# An antibody against a biotin carrier domain, side chain by side chain

Our target was the biotinyl-binding domain of the biotin carboxyl carrier protein of Pseudomonas aeruginosa acetyl-CoA carboxylase: GNVVRSPMVGTFYRAASPTSANFVEVGQSVKKGDILCIVEAMKMMNHIEAEVSGTIESILVENGQPVEFDQPLFTIV

The starting binder was an antibody Fv: VH: QVQLVQSGAEVKKPGSSVKVSCKASGGTFSTLAIHWVRQAPGQGLEWIGRIWPYDDTTNYNQKFKGRATITADKSTSTAYMELSSLRSEDTAVYYCARRDYYKGLDFEYWGQGTLVTVSS VL: QIQLTQSPSSLSASVGDRVTITCSASSSVKAVYWYQQKPGKAPKAWIYYTSNLQSGVPSRFSGSGSGTDYTLTISSLQPEDFATYYCQQVYSSPRTFGGGTKVEIK

In silico complex, binder last:
């Protein structure tokens, strides 16, 4: 499977805003280029996109948690 | 409670290798990185690298790339750091360290340290 | 990579004194993290995200700063505060630490 990793140190968000639906859920099909989450760094909102098409197997980080460079965020099978 | 317990002190000759272990207990082993940091006598702290046990991905301080090898064994919740081609300048206390999942990105959890002495 | 310069490298002060330690980064960072280390022991996480005290850290400690300039302050130095203090950045690889500030009680 594919492991999606954070490209930067920042804060992990599941949705575009606190009132928006999450970008993806476990079991959801995604295509290459689909937005999976946001990593906010230095007050910039960086969309993290799927690099492959497949099904979201795991979401490894809770909303609002800090993440490091190269930290696993999702798995896609 | 997260605990990191390291292997005992080692005395090594120049040119040899050392492998230090770090057994993690309490909390989640696989989803956060285990980091390695060293401190030469009377000196500051120097980051060596880290491993993500989830899939064994590693990142190294370029200073140590080619000499340091960090591995993990999920079945025993143990990380290892091997340093090859040892020199006297590698004499240091070697620590493993890990962040807390819910707090900052600093190292809240540290092993007790492993003294590696490199001498003839 | 980002260099962190701590100042002073060492200091001696009396019980009750206000102590300020600085950490200057060669490039802007979002925050710094502080550790306390006593002789023969591993470092302890002390202040995270610049200003948040770790559990058990006395309220006489505080942290502040932004961009490239950060401080750790002890408002009233106590004998148990004898230690070396290190700042750390985590925003550019490799992670780097300041050179340390050794605090001695007169």
């Amino acid at each position: 499977g594919n492991v999606v990793r954070s490209p930067m140190v920042g804060t992990f968000y599941r949705a575009a805003s606190p009132t928006s639906a999450n970008f993806v859920e476990v079991g959801q099909s995604v295509k290459k280029g689909d937005i999976l989450c946001i990593v906010e760094a230095m007050k910039m909102m960086n969309h993290i996109e799927a690099e492959v098409s497949g099904t979201i197997e795991s979401i490894l980080v809770e909303n609002g948690q800090p993440v490091e460079f190269d930290q696993p965020l999702f798995t896609i099978v | 409670q997260v605990q990191l317990v390291q292997s005992g002190a080692e005395v090594k000759k120049p040119g040899s290798s050392v492998k230090v272990s770090c057994k993690a207990s309490g909390g989640t082993f696989s989803t956060l990185a285990i980091h390695w940091v060293r401190q030469a006598p009377g000196q500051g702290l120097e980051w060596i690298g880290r491993i993500w046990p989830y899939d064994d991905t590693t990142n190294y301080n370029q200073k140590f790339k080619g000499r340091a090898t960090i591995t993990a064994d999920k079945s025993t919740s143990t990380a290892y750091m091997e340093l090859s081609s040892l020199r006297s300048e590698d004499t240091a206390v070697y620590y493993c360290a890990r962040r807390d999942y819910y707090k900052g990105l600093d190292f809240e959890y540290w092993g007790q340290g492993t003294l590696v002495t490199v001498s003839s | 990579q980002i260099q962190l310069t701590q100042s002073p490298s060492s200091l001696s002060a009396s019980v009750g004194d206000r102590v300020t330690i600085t950490c200057s980064a060669s490039s802007s960072v979002k925050a710094v993290y502080w550790y306390q280390q006593k002789p023969g022991k591993a470092p302890k996480a002390w202040i995270y995200y610049t200003s948040n005290l770790q559990s058990g850290v006395p309220s006489r400690f505080s942290g502040s700063g932004s961009g490239t300039d950060y401080t750790l302050t002890i408002s009233s130095l106590q004998p148990e505060d004898f230690a070396t203090y290190y700042c750390q950045q985590v925003y550019s690889s490799p992670r780097t630490f300041g050179g340390g500030t050794k605090v001695e009680i007169k």

HC and LC mark its heavy and light chains, each numbered sequentially. Nothing was measured at the bench: structures and binding outcomes alike were computed.

The site centred on target residues 60 to 72, including the acidic E68 and D70, with V3 and R5 alongside. At the start, HC R50 and LC R95 formed salt bridges to target E68, HC W52 lay across target E68, D70, Q71 and P72, and HC D55 paired with target R5.

## CDR-H2 and the arginines around target E68

The first mutant, Y to L at HC position 54 with V to I at LC position 29, was predicted to bind better. The tyrosine had rested against target V3, L60 and T75; leucine kept V3 and reached P72, perhaps fitting that nonpolar patch more neatly. LC I29 made no lasting contact. Both changes entered the parent sequence, the running best on which each new mutant was built and judged.

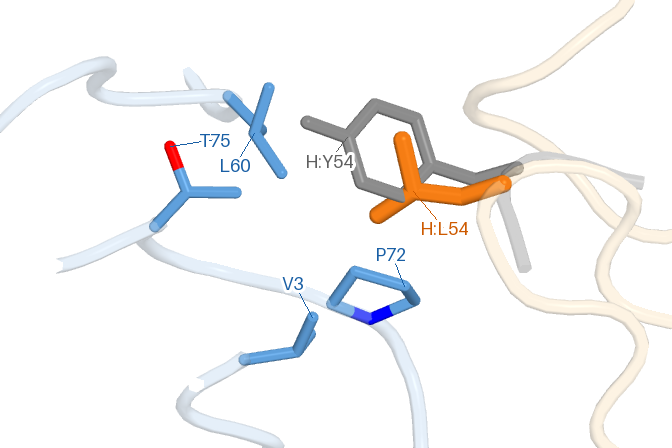
Y to L at HC position 54 beside target V3, L60, P72 and T75, with the old side chain gray, the new orange and the target blue. These views use one predicted model apiece and draw its polar contacts as dashes; a bond that most other predictions lack is treated as absent in the text.

R to E at HC position 50, with R to N at LC position 95, ranked far lower. Both original salt bridges to target E68 vanished, and the new glutamate sat near that acid, probably repelling it.

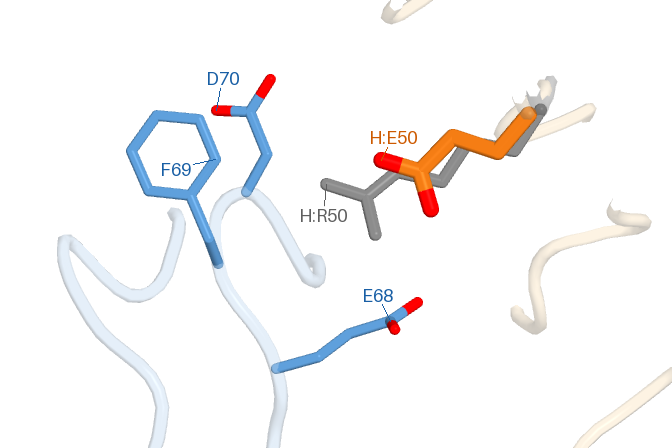
R to E at HC position 50, with target E68, F69 and D70.

In the HC, T to D at position 57 and R to L at position 99 were predicted to impair binding severely. The aspartate paired with target R5 but approached the negative D70. Leucine gave up the arginine's hydrogen bonds to target Q71 and the P66 backbone.

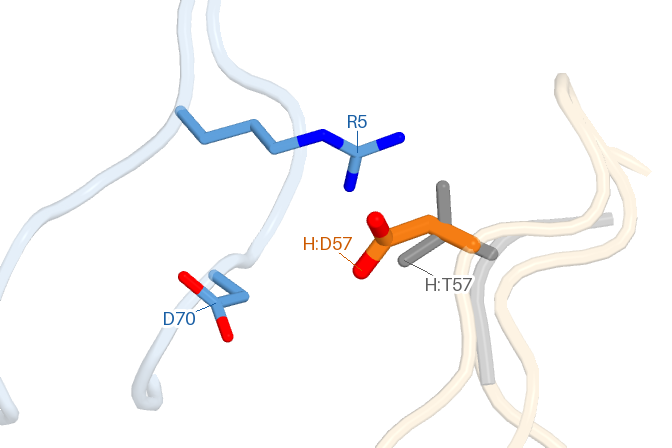
T to D at HC position 57, with target R5 and D70.

T to Y at HC position 57, with E to Q at HC position 108, ranked higher. Threonine had hydrogen-bonded to target R5; the broader ring lay against both R5 and D70. HC position 108 had no stable contact either way, though it shed a negative charge facing an acidic site. Either change might have helped, and both were carried forward.

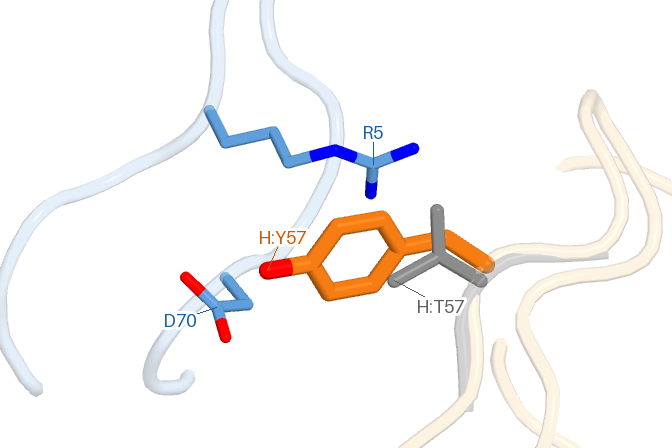
T to Y at HC position 57, with target R5 and D70.

With W to E at HC position 52 and D to Q at HC position 55, predicted binding became far worse. The changes removed a broad aromatic surface and the charge that paired with target R5. The antibody could not be placed reliably, so its new contacts were unknown.

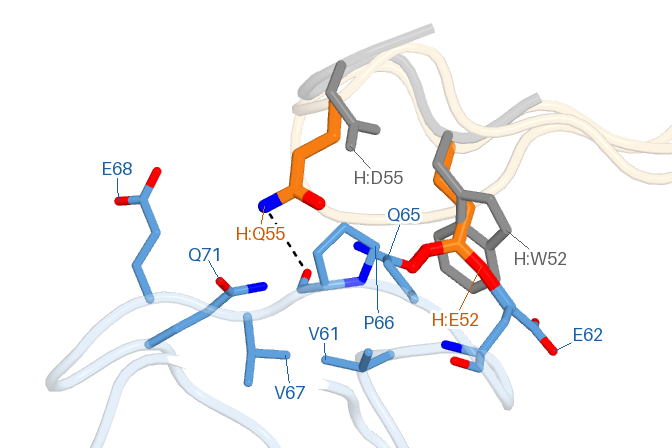
W to E at HC position 52 and D to Q at 55, with the old binder overlaid on the new pose near target E62, Q65, P66, E68 and Q71.

W to Y at HC position 52, together with Y to R at HC position 101, ranked lower. HC Y52 kept the tryptophan's neighbours and added a hydrogen bond to target E68. HC R101, however, only grazed the surface, where tyrosine had covered target V61, E62 and Q65 and bonded to the E62 backbone.

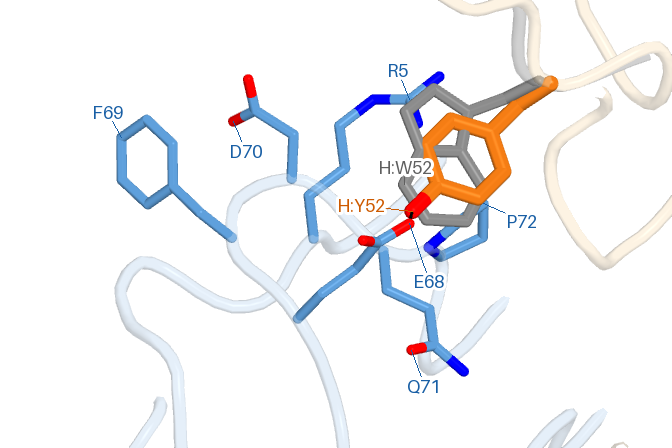
W to Y at HC position 52, with target E68, D70, Q71 and P72.

## CDR-H3 and the light-chain edge

K to G at HC position 103 and V to I at LC position 90 left predicted binding about the same. Glycine brushed target Q65 and P66, where lysine had held nothing, and isoleucine skimmed target F69 as well as V9. These contacts were marginal, and neither change was kept.

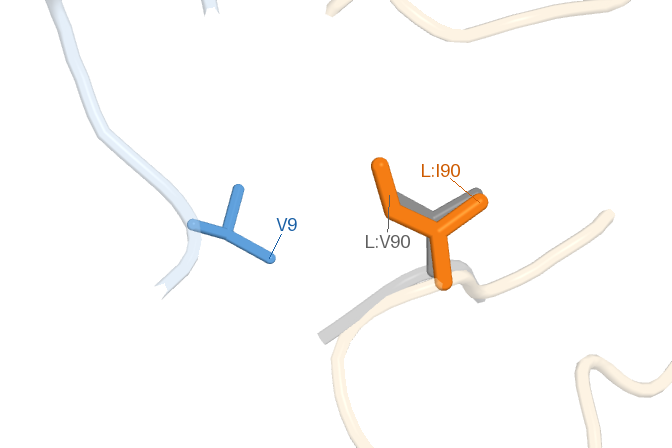
V to I at LC position 90, with target V9.

The mutant with R to Y at HC position 99 and L to T at HC position 105 was predicted to bind far worse. Neither newcomer engaged the target. Gone were the arginine's hydrogen bonds and the leucine's nonpolar contact with target P66 and V67.

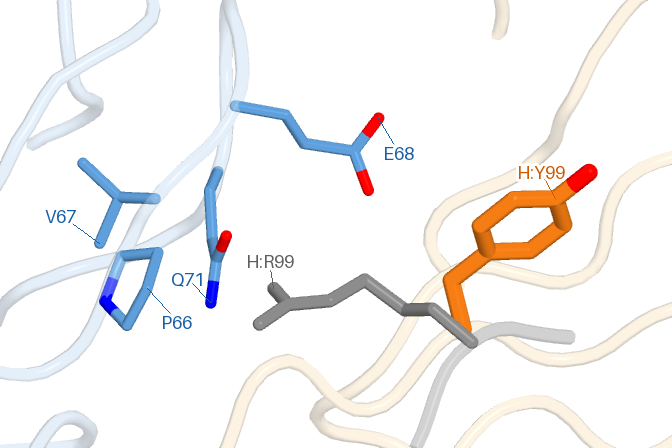
R to Y at HC position 99, with target P66, V67, E68 and Q71.

R to M at HC position 99, plus K to Y at LC position 30, ranked lower. LC Y30 leaned on target M42 just as lysine had. Methionine was the likelier cause: although long and flexible, it could not donate the hydrogen bonds to target P66 and Q71.

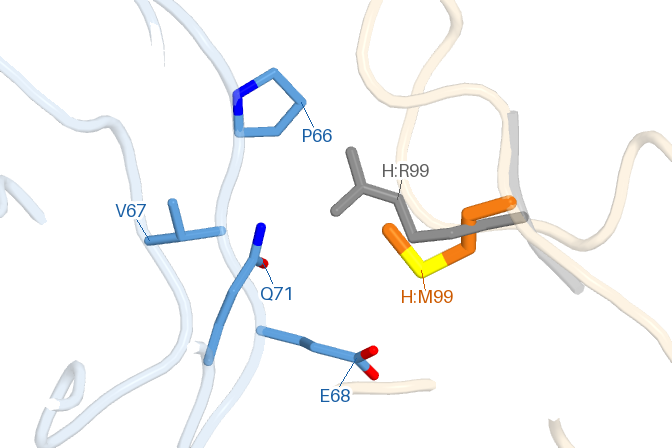
R to M at HC position 99, with target P66, V67, E68 and Q71.

## The target loop from E68 to P72

Y to D at HC position 57, with Y to F at LC position 91, was predicted to impair binding greatly. Phenylalanine preserved the contact with target V9. The aspartate again sat near target D70, and HC R50 switched from target E68 to D70, suggesting that repulsion had rearranged the charged network.

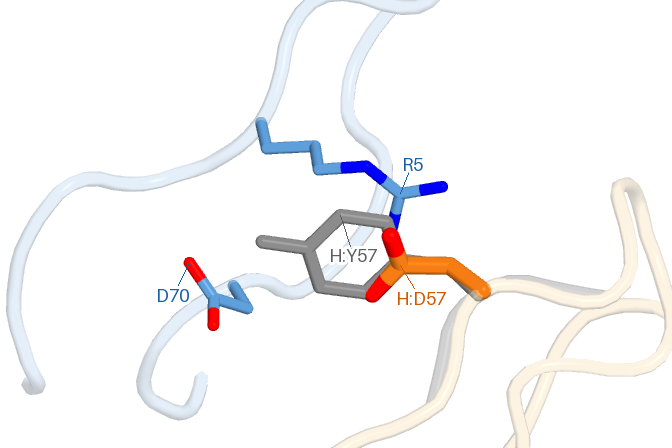
Y to D at HC position 57, with target R5 and D70.

Next came H to Y at HC position 35 and R to M at HC position 50, which ranked lower. Tyrosine turned a faint contact with target E68 into a hydrogen bond. That apparently did not repay the loss of the arginine's salt bridge to E68 and its bond to the target F69 backbone.

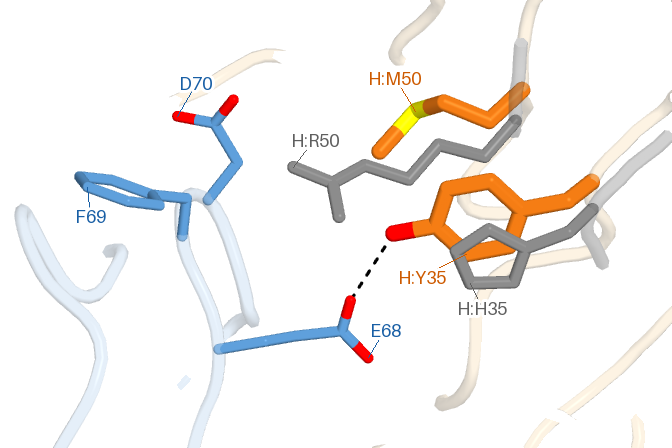
R to M at HC position 50 and H to Y at 35, with target E68, F69 and D70.

W to Y at HC position 52, now with K to M at LC position 30, probably ranked lower. Tyrosine again bonded to target E68, and methionine touched target A41 as well as M42. The contacts offered no clear explanation, though HC D55 slipped off target V3.

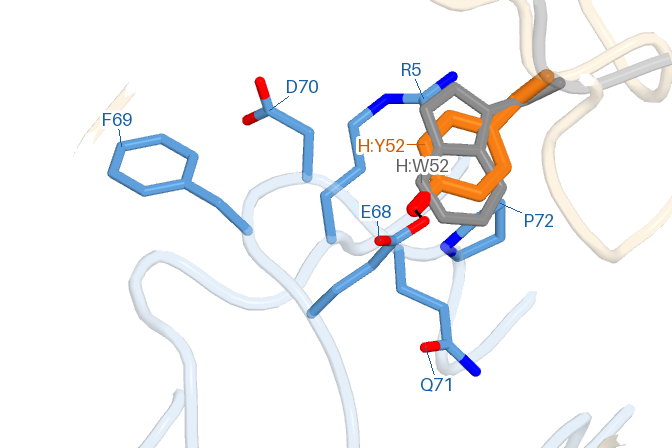
W to Y at HC position 52, with target R5 and E68 through P72.

Predicted binding was worse for W to F at HC position 52 with Y to T at HC position 57. Phenylalanine met the same target residues with a smaller ring, while threonine kept target D70 but lost R5. HC R50 also traded target E68 for D70. Reduced bulk may have altered how the loop sat.

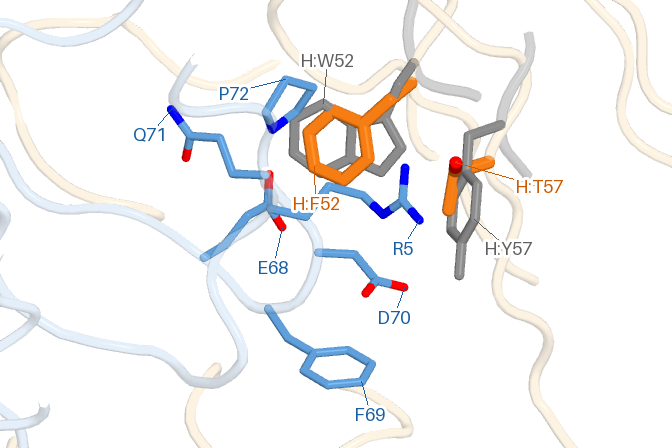
W to F at HC position 52 and Y to T at 57, with target R5 and E68 through P72.

Pairing W to Y at HC position 52 with L to I at HC position 54 gave a mutant that ranked lower. Isoleucine exchanged target V3 for L60, and HC N59 lost its bond to target D70. HC Y52 bonded to target E68 once more, so the pattern suggested that tryptophan's breadth mattered more than that bond.

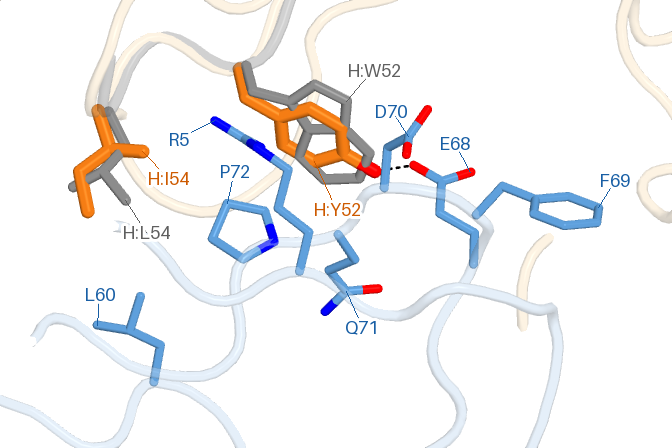
W to Y at HC position 52 and L to I at 54, with target R5, L60 and E68 through P72.

Y to A at HC position 57, with R to Y at LC position 95, ranked about level with the parent sequence. Alanine scarcely reached target R5, and LC Y95 replaced the salt bridge to target E68 with a hydrogen bond. HC R99 picked up a salt bridge to that acid, possibly compensating. The parent sequence stayed unchanged.

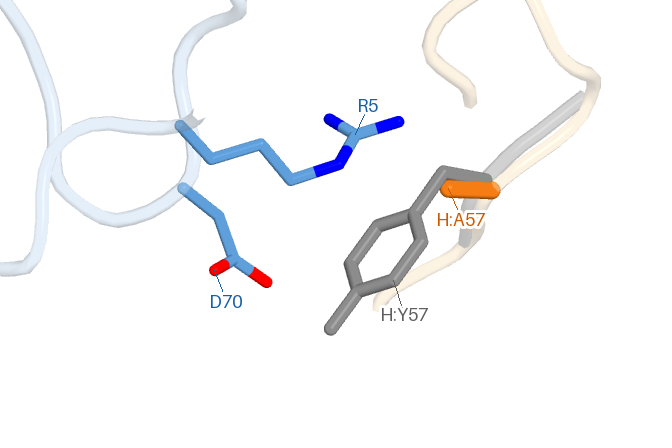
Y to A at HC position 57, with target R5 and D70.

## CDR-H3 with CDR-L1 and CDR-L3

K to L at HC position 103 and K to D at LC position 30 were predicted to improve binding slightly, and both were kept. HC position 103 still had no lasting contact. The aspartate only brushed target V9 and M42, while LC Y91 moved from V9 onto M42, where LC K30 had rested. These contacts did not clearly explain the gain.

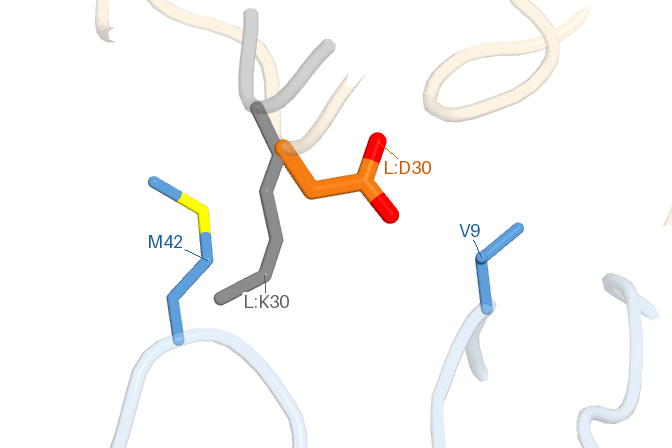
K to D at LC position 30, with target V9 and M42.

R to W at HC position 99, with R to K at LC position 95, ranked far lower. The arginines had held target Q71 and E68, respectively. No reliable arrangement emerged for the mutant, so we could not tell what the bulky ring or the shorter cation did.

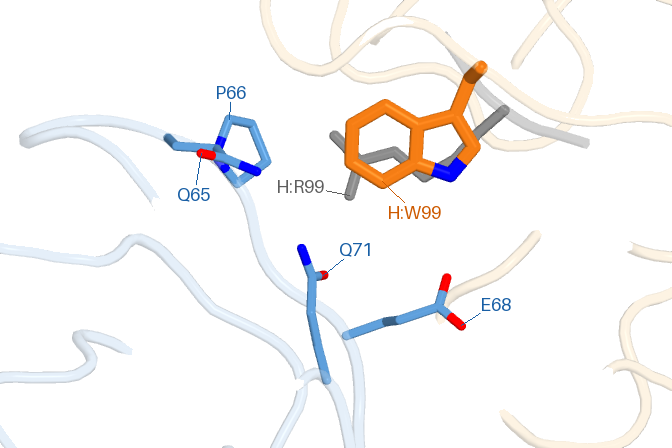
R to W at HC position 99, with target Q65, P66, E68 and Q71.

## The whole interface

The best design carried HC L54, Y57, L103 and Q108 with LC I29 and D30. It ranked far higher than the start, and its interface was predicted with confidence.

Its sequence was: VH: QVQLVQSGAEVKKPGSSVKVSCKASGGTFSTLAIHWVRQAPGQGLEWIGRIWPLDDYTNYNQKFKGRATITADKSTSTAYMELSSLRSEDTAVYYCARRDYYLGLDFQYWGQGTLVTVSS VL: QIQLTQSPSSLSASVGDRVTITCSASSSIDAVYWYQQKPGKAPKAWIYYTSNLQSGVPSRFSGSGSGTDYTLTISSLQPEDFATYYCQQVYSSPRTFGGGTKVEIK

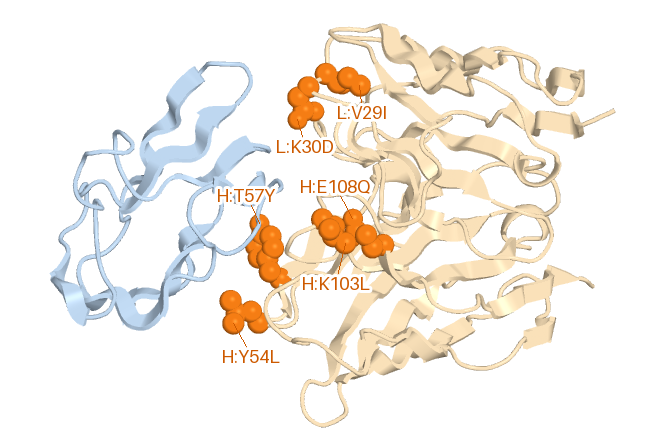
The final complex, with the target pale blue, the binder pale orange and side chains that differ from the start as orange spheres.

So what did this target want? Changes always came in pairs, which left each position's role an inference. The predictions favored tryptophan at HC position 52 across the target loop, arginine at HC position 50 for target E68 and F69, and arginine at HC position 99 for target Q71. LC R95 also paired with target E68, although a hydrogen-bonding tyrosine was tolerated in one combination.

Around that core, they favored nonpolar HC L54 on target V3 and P72, acidic HC D55 at target R5, aromatic HC Y101 along target E62 and Q65, and nonpolar HC L105 on target P66 and V67. Tyrosine suited HC position 57 without appearing essential. They disfavored shrinking the tryptophan, replacing either of those HC arginines, and placing an acid beside target E68 or D70.